# Substitutions in a minibinder against a MarR family regulator

The target is a DNA-binding MarR family transcriptional regulator from Gordonia.

Target sequence: MPSTDIDESVRATSDVLFRFLDTLACQQSARTADSLAATDLTLSQLRMLFVLHRENESVPVNTLADAVGLSLAAAGRGVDRLVGLEFVDRREDPDDRRVKRLSLTDEGRALLDQQFTQHSDDLTGVVAELPEDLRDTFRCTLSDVLSHLSPEKVTS

Starting binder sequence: GPSRQEILFFVIEYSYAFGLAEREIRELAERVGDPEELAELAEEVRRKYRAKALEFFRAEIGPFFSQ

Structure prediction before any mutation:
């Protein structure tokens, strides 16, 4: 009996969470022509851009393949695509010409930076549209959840 | 806890996966005439892309989305 009630509460809560995420994603899709959608990238190729965005230095192809969970061959095809779209720069390692190293171009970085700004603004807009009482309740509940999940990091 | 940049990567990836699913569903709608069959296939496509979007972040943000 108690496990059945807990299971239903978990399912209901998870369902509402995914519907919230889907609602945000749908609003994002409807607001403007999305330059990211026009790229026709696979999720793995998008992840390659995220990995390169995090790195301050160029990255070897095999390291990128490992980071996104692809075979070297599949990663290579993805890199070829990203180079062709002018989002990734591929150069020979100056100390070993057999090694190819990858980094974001200015265009690739601008694409991702625009997405960061757009999604951050959209989230702020959703919060701003909430009635004040609902916004306050939402904030307090989220703060409580964060404290439960990461008590030593709740203030950061 | 995940950085703001990591959170934004997740949000961007989730939104992109949502868009990929919707495009695949529109393509299915061109071939599948039965609305009930289309609805079932569409749900399968949504589950596929959702799972792919969450795969990358499970080790880093798993407590928020684990079952």
């Amino acid at each position: 009996m108690p496990s059945t009630d807990i299971d239903e509460s978990v399912r209901a809560t998870s369902d509402v969470l995914f519907r919230f995420l889907d609602t945000l994603a749908c609003q994002q899709s409807a607001r403007t022509a999305d330059s990211l959608a026009a790229t026709d990238l696979t999720l793995s190729q998008l992840r390659m851009l995220f990995v390169l965005h995090r790195e301050n230095e160029s990255v070897p192809v095999n390291t990128l393949a490992d980071a996104v969970g692809l075979s070297l061959a599949a990663a290579g095809r993805g890199v070829d695509r990203l180079v062709g779209l002018e989002f990734v720069d591929r150069r020979e390692d100056p100390d070993d010409r057999r090694v190819k190293r990858l980094s974001l171009t200015d265009e690739g970085r601008a694409l991702l930076d625009q997405q960061f700004t757009q999604h951050s603004d959209d989230l702020t807009g959703v919060v701003a549209e909430l009635p004040e009482d609902l916004r306050d309740t939402f904030r307090c509940t989220l703060s409580d959840v964060l404290s439960h999940l990461s008590p030593e990091k709740v203030t950061s | 806890g995940p950085s703001r940049q990591e959170i934004l990567f997740f949000v961007i990836e989730y939104s992109y996966a949502f868009g990929l699913a919707e495009r695949e569903i529109r393509e299915l709608a061109e071939r599948v005439g039965d609305p009930e069959e289309l609805a079932e296939l569409a749900e399968e496509v949504r589950r596929k892309y959702r799972a792919k979007a969450l795969e990358f972040f499970r080790a880093e943000i798993g407590p928020f989305f684990s079952q």

Every structure and binding outcome here comes from computation rather than experiment.

## Tyr14 to Glu

The starting binder is the first template, meaning the best design so far, on which a mutant is built and against which it is judged. What does changing its Tyr14 to Glu do?

Prediction: The substitution is predicted to diminish binding, so the template stays. In the binder's first helix, Tyr14 lies against target Leu21 and Asp22 and hydrogen-bonds to the latter. Glutamate loses these contacts and brings a negative charge close to that aspartate. Lost packing and charge repulsion probably both contribute.

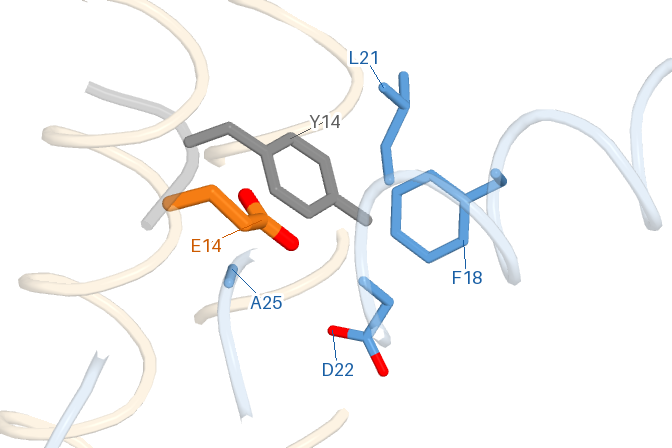
Binder Tyr14 to Glu, with the old side chain gray, the new one orange, and target Phe18, Leu21, Asp22 and Ala25 blue. Each close-up shows one of several predicted models, with close polar atoms joined by dashes; the text counts only contacts that most of the models share.

## Ala17 to Leu, Arg23 to Glu, Leu54 to Ala

How does the binder fare with Ala17 to Leu, Arg23 to Glu and Leu54 to Ala?

Prediction: This mutant is predicted to diminish binding greatly and is dropped. In the template, Ala17 touches target Leu43, Arg23 forms a salt bridge with target Asp40, and second-helix Leu54 meets target Phe18. The mutant cannot be placed reliably on the target. Crowding, charge reversal and lost hydrophobic contact are all plausible, but cannot be separated.

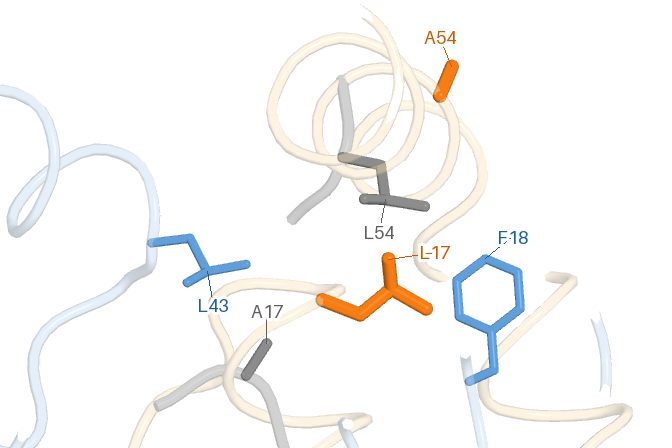
Binder Ala17 to Leu and Leu54 to Ala, laid onto the template's pose beside target Phe18 and Leu43.

## Tyr16 to Ile, Arg50 to His, Phe56 to Ile

What follows from changing binder Tyr16 to Ile, Arg50 to His and Phe56 to Ile?

Prediction: Binding is predicted to diminish sharply, and the template stands. Binder Tyr16 normally nestles among target Leu36, Leu41 and Leu46, hydrogen-bonding to the Leu41 backbone. Binder Arg50 pairs with target Asp22, and binder Phe56 rests against target Arg47. Isoleucine has no hydroxyl and histidine is mostly uncharged, so both polar links may fail, though no dependable model of the complex shows this.

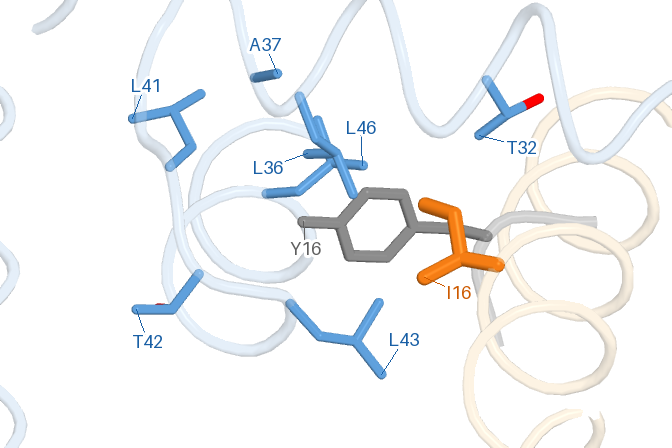
Binder Tyr16 to Ile among target Leu36, Leu41, Leu43 and Leu46.

## Phe9 to Ala, Phe10 to Leu, Ile12 to Lys

What happens when the binder's first helix takes Phe9 to Ala, Phe10 to Leu and Ile12 to Lys?

Prediction: Together they are predicted to diminish binding severely, and none is kept. The template's Phe9 and Ile12 share target Phe50 and Phe116, while its Phe10 meets target Leu21. Burying lysine's charge against aromatic rings is probably costly, but the mutant's position on the target is uncertain and no single substitution can be blamed.

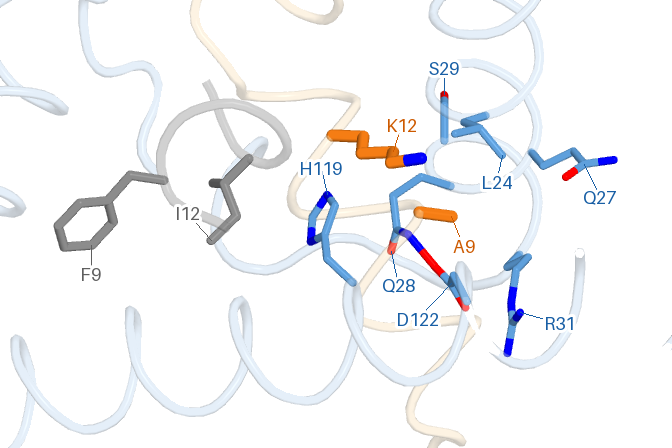
Binder Ile12 to Lys and Phe9 to Ala, laid onto the template's pose, with target Leu24, Gln28 and His119 among the residues drawn.

## Phe18 to Asp

Does changing binder Phe18 to Asp alter predicted binding?

Prediction: Binding is predicted to stay about the same, so phenylalanine remains. Its ring covers target Asp22, Ala25 and Cys26, whereas aspartate hydrogen-bonds to target Ser29. Elsewhere, binder Glu6 gains a salt bridge with target Arg54, and binder Ile12 loses contact with target Phe50. Gains and losses appear to balance.

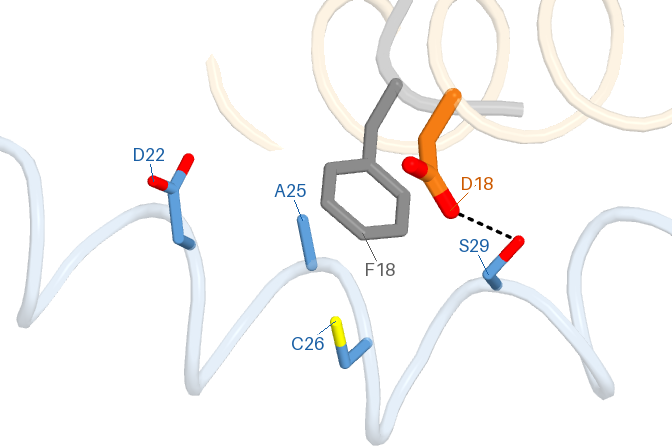
Binder Phe18 to Asp near target Asp22, Ala25, Cys26 and Ser29.

## Phe9 to Gln

What is the effect of binder Phe9 to Gln alone?

Prediction: It is predicted to boost binding, and Gln9 enters the template. Phenylalanine touches target Phe50 and Phe116, while glutamine keeps only the first. Binder Glu13 also comes against target Phe50, giving up its contact with target Leu43 and its salt bridge with target Arg47. A slimmer, polar side chain may let the helix settle better, but the contacts do not clearly explain the gain.

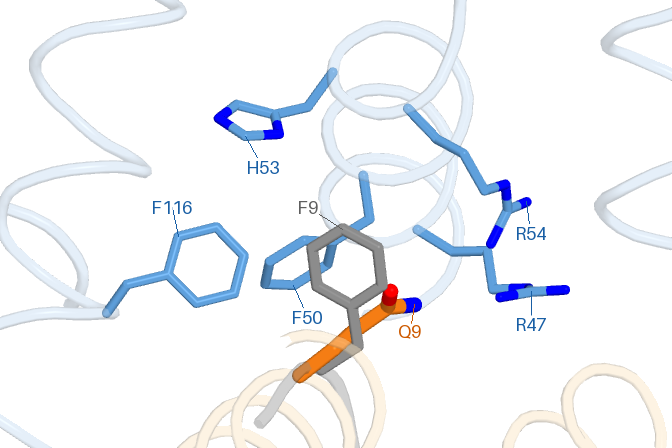
Binder Phe9 to Gln beside target Arg47, Phe50, His53 and Phe116.

## Lys52 to Ile, Glu60 to Ser

What comes of Lys52 to Ile and Glu60 to Ser in the binder's second helix?

Prediction: Predicted binding is essentially unchanged, and neither is adopted. Binder residue 52 touches target Leu43 either way. Serine exchanges Glu60's salt bridges with target Arg47 and Arg54 for a hydrogen bond to Arg47. Binder Glu13 pairs with that arginine again, which may compensate.

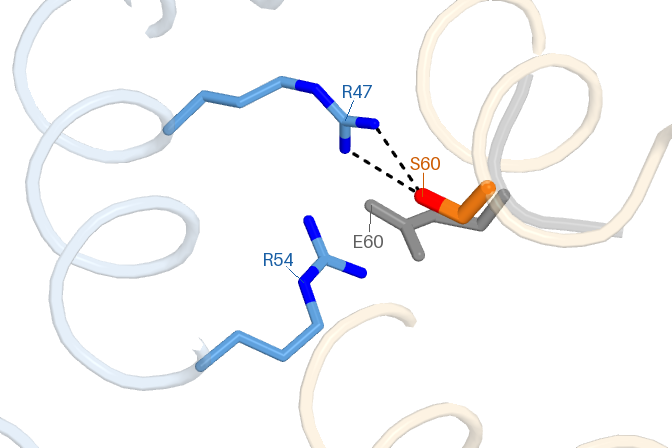
Binder Glu60 to Ser with target Arg47 and Arg54.

## Leu8 to Phe, Phe18 to His, Ala53 to Thr

How does a mutant with Leu8 to Phe, Phe18 to His and Ala53 to Thr compare with the template?

Prediction: The combination is predicted to diminish binding and is set aside. Binder Phe8 keeps leucine's contacts with target Phe116, His119 and Ser120 and adds Leu123. Binder His18 retains target Ala25 but loses Asp22 and Cys26, while binder residue 53 still only grazes target Leu43. Since aspartate is tolerated at binder position 18, lost packing there is an incomplete explanation.

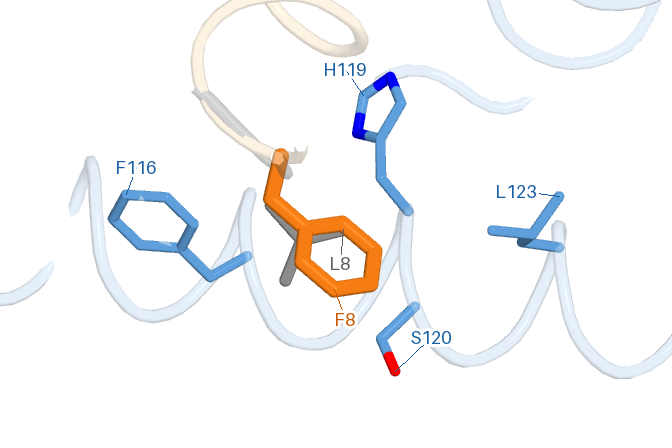
Binder Leu8 to Phe against target Phe116, His119, Ser120 and Leu123.

## Glu13 to Met, Tyr16 to Val, Phe65 to Ser

What if the binder carries Glu13 to Met, Tyr16 to Val and Phe65 to Ser?

Prediction: Binding is expected to diminish, leaving the template in place. Binder Met13 adds target Leu43 and Leu46 to the existing Phe50 contact. However, binder Val16 loses target Leu36 and Leu41, including the backbone hydrogen bond, and binder Ser65 lets go of target Leu149. The two shorter side chains may cost more than methionine adds.

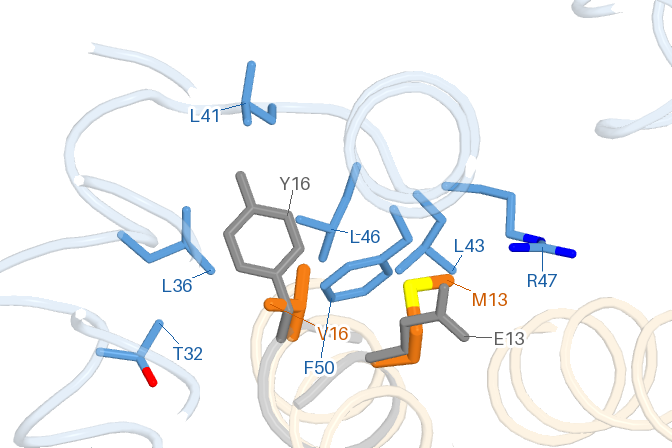
Binder Tyr16 to Val and Glu13 to Met near target Leu36, Leu41, Leu43, Leu46 and Phe50.

## Gln9 to Met, Phe18 to Val, Phe56 to Tyr

Where do Gln9 to Met, Phe18 to Val and Phe56 to Tyr take the binder?

Prediction: They are predicted to diminish binding and are not carried forward. Binder Met9 reaches target Phe116 as well as Phe50, and binder Tyr56 adds hydrogen bonds with target Ser44 and Arg47. Binder Val18 keeps only target Ala25, and binder Val11 loses target His119. Valine's poor fit in helices might matter, but these mixed changes leave the cause open.

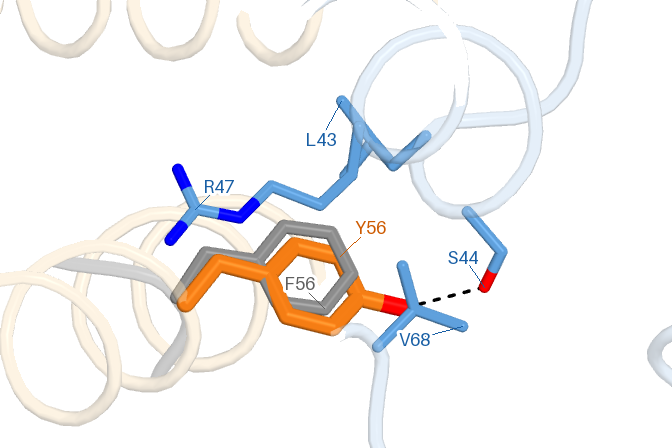
Binder Phe56 to Tyr beside target Leu43, Ser44 and Arg47.

## Tyr14 to Gly, Leu20 to Val, Glu60 to Asp

What results from binder Tyr14 to Gly, Leu20 to Val and Glu60 to Asp?

Prediction: Diminished binding is predicted, so the template is retained. Without its ring, binder residue 14 loses target Phe18, Leu21 and Asp22. Binder Val20 forfeits only marginal contacts, and binder Asp60 preserves the salt bridges with target Arg47 and Arg54. Glycine, which also destabilizes helices, is the likeliest cause, although it is not tested alone.

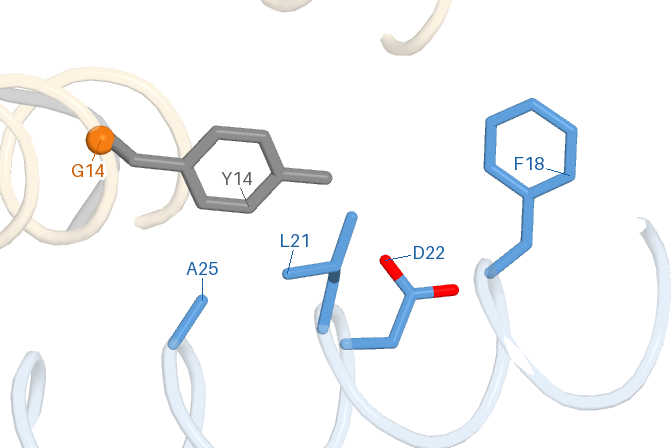
Binder Tyr14 to Gly opposite target Phe18, Leu21, Asp22 and Ala25.

## Ser15 to His, Tyr16 to His, Phe64 to Leu

How does the binder respond to Ser15 to His, Tyr16 to His and Phe64 to Leu?

Prediction: Modelled binding holds roughly level, and the template does not change. Binder His15 keeps target Ala25 and adds hydrogen bonds to target Gln28 and His119. Binder His16 preserves tyrosine's bond to the target Leu41 backbone, while binder Leu64 loses a faint contact with target Ser150. The added hydrogen bonds may only repay the cost of taking polar groups out of water.

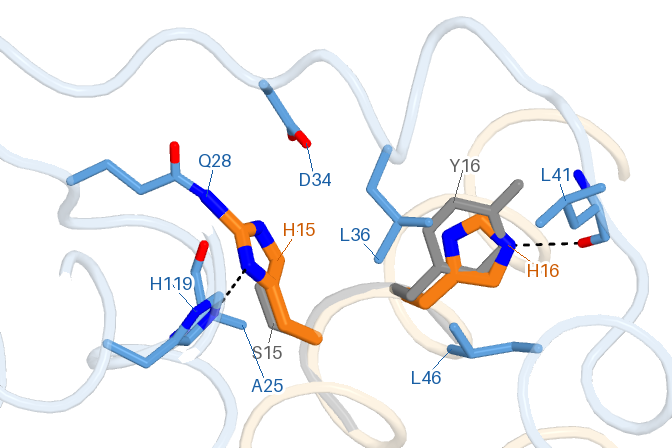
Binder Tyr16 to His and Ser15 to His with target Gln28, Leu36, Leu41 and His119.

## Glu13 to Phe, Gly62 to Leu

What do binder Glu13 to Phe and Gly62 to Leu do together?

Prediction: The pair is predicted to boost binding, and both join the template. Where glutamate touches only target Phe50, binder Phe13 spans target Leu43, Arg47 and Phe50. Binder Gln9, Tyr49 and Phe56 also gain contacts with target Phe116, Leu43 and Phe50, respectively. A ring plausibly suits this largely nonpolar patch. Binder Leu62 makes no lasting target contact but could stabilize the second helix, so the credit cannot be assigned.

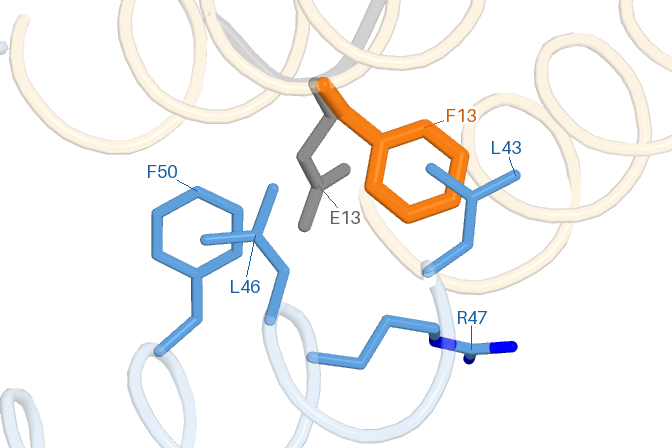
Binder Glu13 to Phe among target Leu43, Leu46, Arg47 and Phe50.

## Gln5 to Lys, Tyr16 to His, Gly19 to His

What is expected of Gln5 to Lys, Tyr16 to His and Gly19 to His along the binder's first helix?

Prediction: A boost in binding is predicted, making this mutant the template. Binder Lys5 keeps target Phe116 and adds His53, and binder His16 again preserves the bond to the target Leu41 backbone. Binder His19 reaches target Ala37 and hydrogen-bonds to its backbone, where glycine has no stable contact. The wider footprint may explain the gain, though no substitution is isolated.

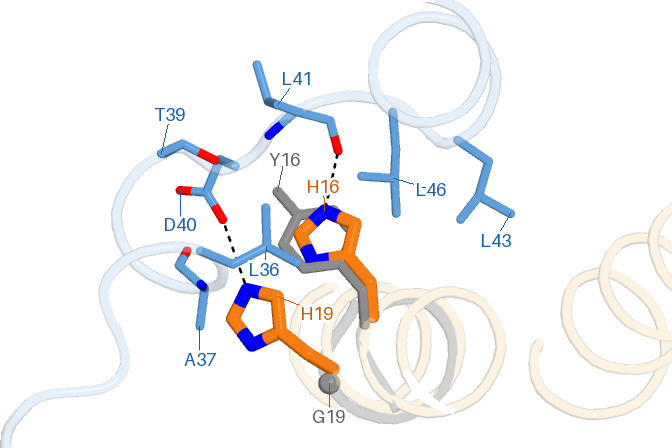
Binder Tyr16 to His and Gly19 to His near target Leu36, Ala37, Leu41 and Leu46.

## Gln9 to Leu, Ile12 to Phe, His19 to Ile

How do Gln9 to Leu, Ile12 to Phe and His19 to Ile affect the binder?

Prediction: They are predicted to diminish binding greatly and are discarded. Binder Leu9 touches the same residues as glutamine. Binder Phe12 keeps isoleucine's partners and adds target Leu36, Leu46 and Leu112, but binder Leu8 loses target Phe116. Binder Ile19 gives up the bond to target Ala37, which binder Arg23 takes over. Overfilling at position 12 is one possible reading, since more contact need not mean a better fit.

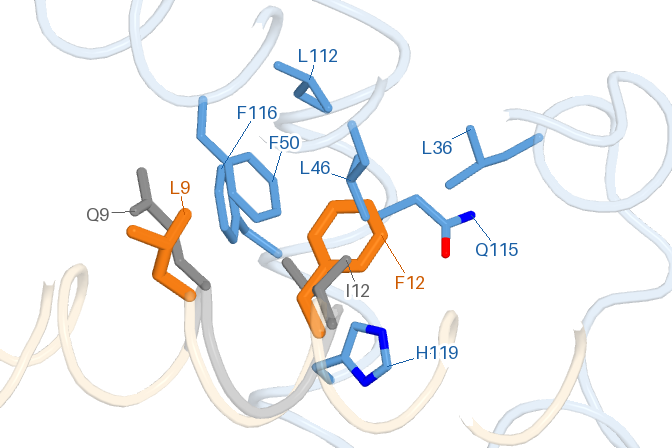
Binder Ile12 to Phe and Gln9 to Leu amid target Leu46, Phe50, Leu112 and Phe116.

## Tyr14 to Trp, Ala59 to Glu

What happens with binder Tyr14 to Trp and Ala59 to Glu?

Prediction: Little change in binding is predicted, and neither is taken up. Tryptophan still lies against target Phe18 and Leu21 and hydrogen-bonds to Asp22, suggesting that another aromatic donor can stand in for tyrosine. Binder Glu59 adds a salt bridge with target Arg47, perhaps of little value because binder Glu60 already pairs with it.

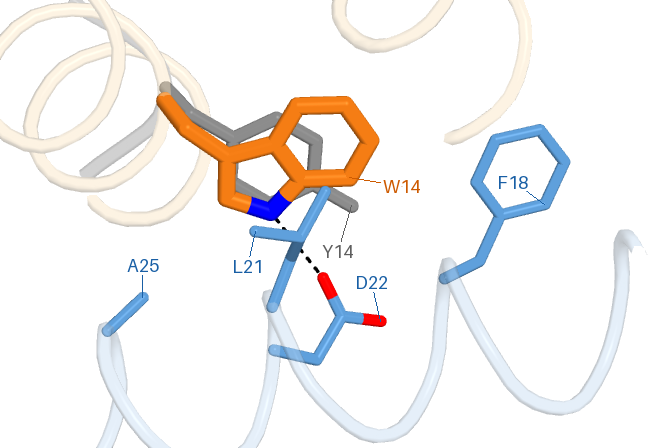
Binder Tyr14 to Trp beside target Phe18, Leu21 and Asp22.

## Tyr14 to Ala, Arg50 to Phe

What does combining binder Tyr14 to Ala with Arg50 to Phe do?

Prediction: This mutant is predicted to diminish binding, and the template stands. Alanine loses all of tyrosine's target contacts. Binder Phe50 still meets target Phe18 but cannot form arginine's salt bridge with target Asp22. Leaving that aspartate without either polar partner probably adds to the cost of lost packing.

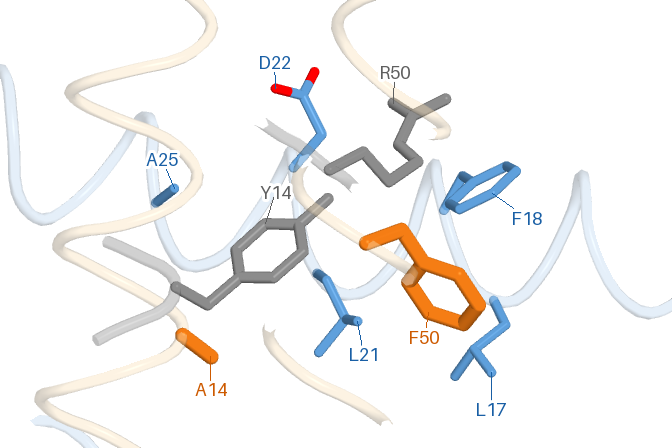
Binder Tyr14 to Ala and Arg50 to Phe near target Phe18, Leu21 and Asp22.

## The final design

The best design carries Gln5 to Lys, Phe9 to Gln, Glu13 to Phe, Tyr16 to His, Gly19 to His and Gly62 to Leu. It is predicted to bind far better than the start, with a confidently modelled interface.

Final binder sequence: GPSRKEILQFVIFYSHAFHLAEREIRELAERVGDPEELAELAEEVRRKYRAKALEFFRAEILPFFSQ

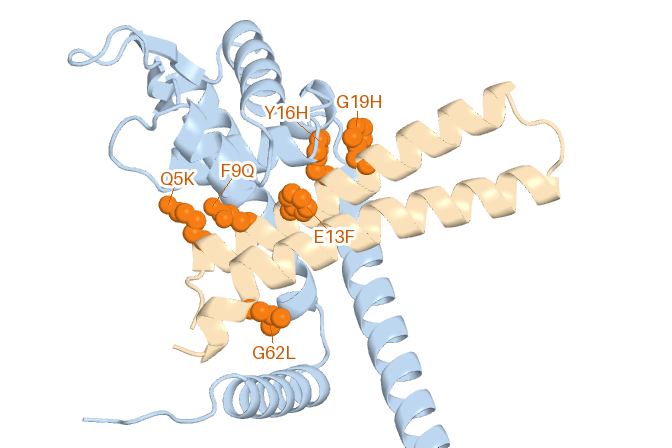
The whole final complex, with the target pale blue, the binder pale orange, and side chains that differ from the start as orange spheres.

## What this target wants from a binder

The predictions favor a first helix that carries most of the interface. Binder Leu8 and Ile12 lie against target Phe116 and His119, with glutamine preferred to phenylalanine at binder position 9. Phenylalanine appears to suit position 13, spanning target Leu43, Arg47 and Phe50.

They also favor rings that can hydrogen-bond: tyrosine or tryptophan at binder position 14 for target Asp22, tyrosine or histidine at 16 for the target Leu41 backbone, and histidine at 19 for the target Ala37 backbone. Around these, binder Arg23 and Arg50 pair with target Asp40 and Asp22. Binder positions 18 and 60 allow some variation.

The predictions argue against an acidic or tiny residue at binder position 14, branched aliphatic residues at 16, and charge or extra bulk at 12. Apart from Gln9, Glu14 and Asp18 in the binder, these preferences rest on combined substitutions and remain tentative.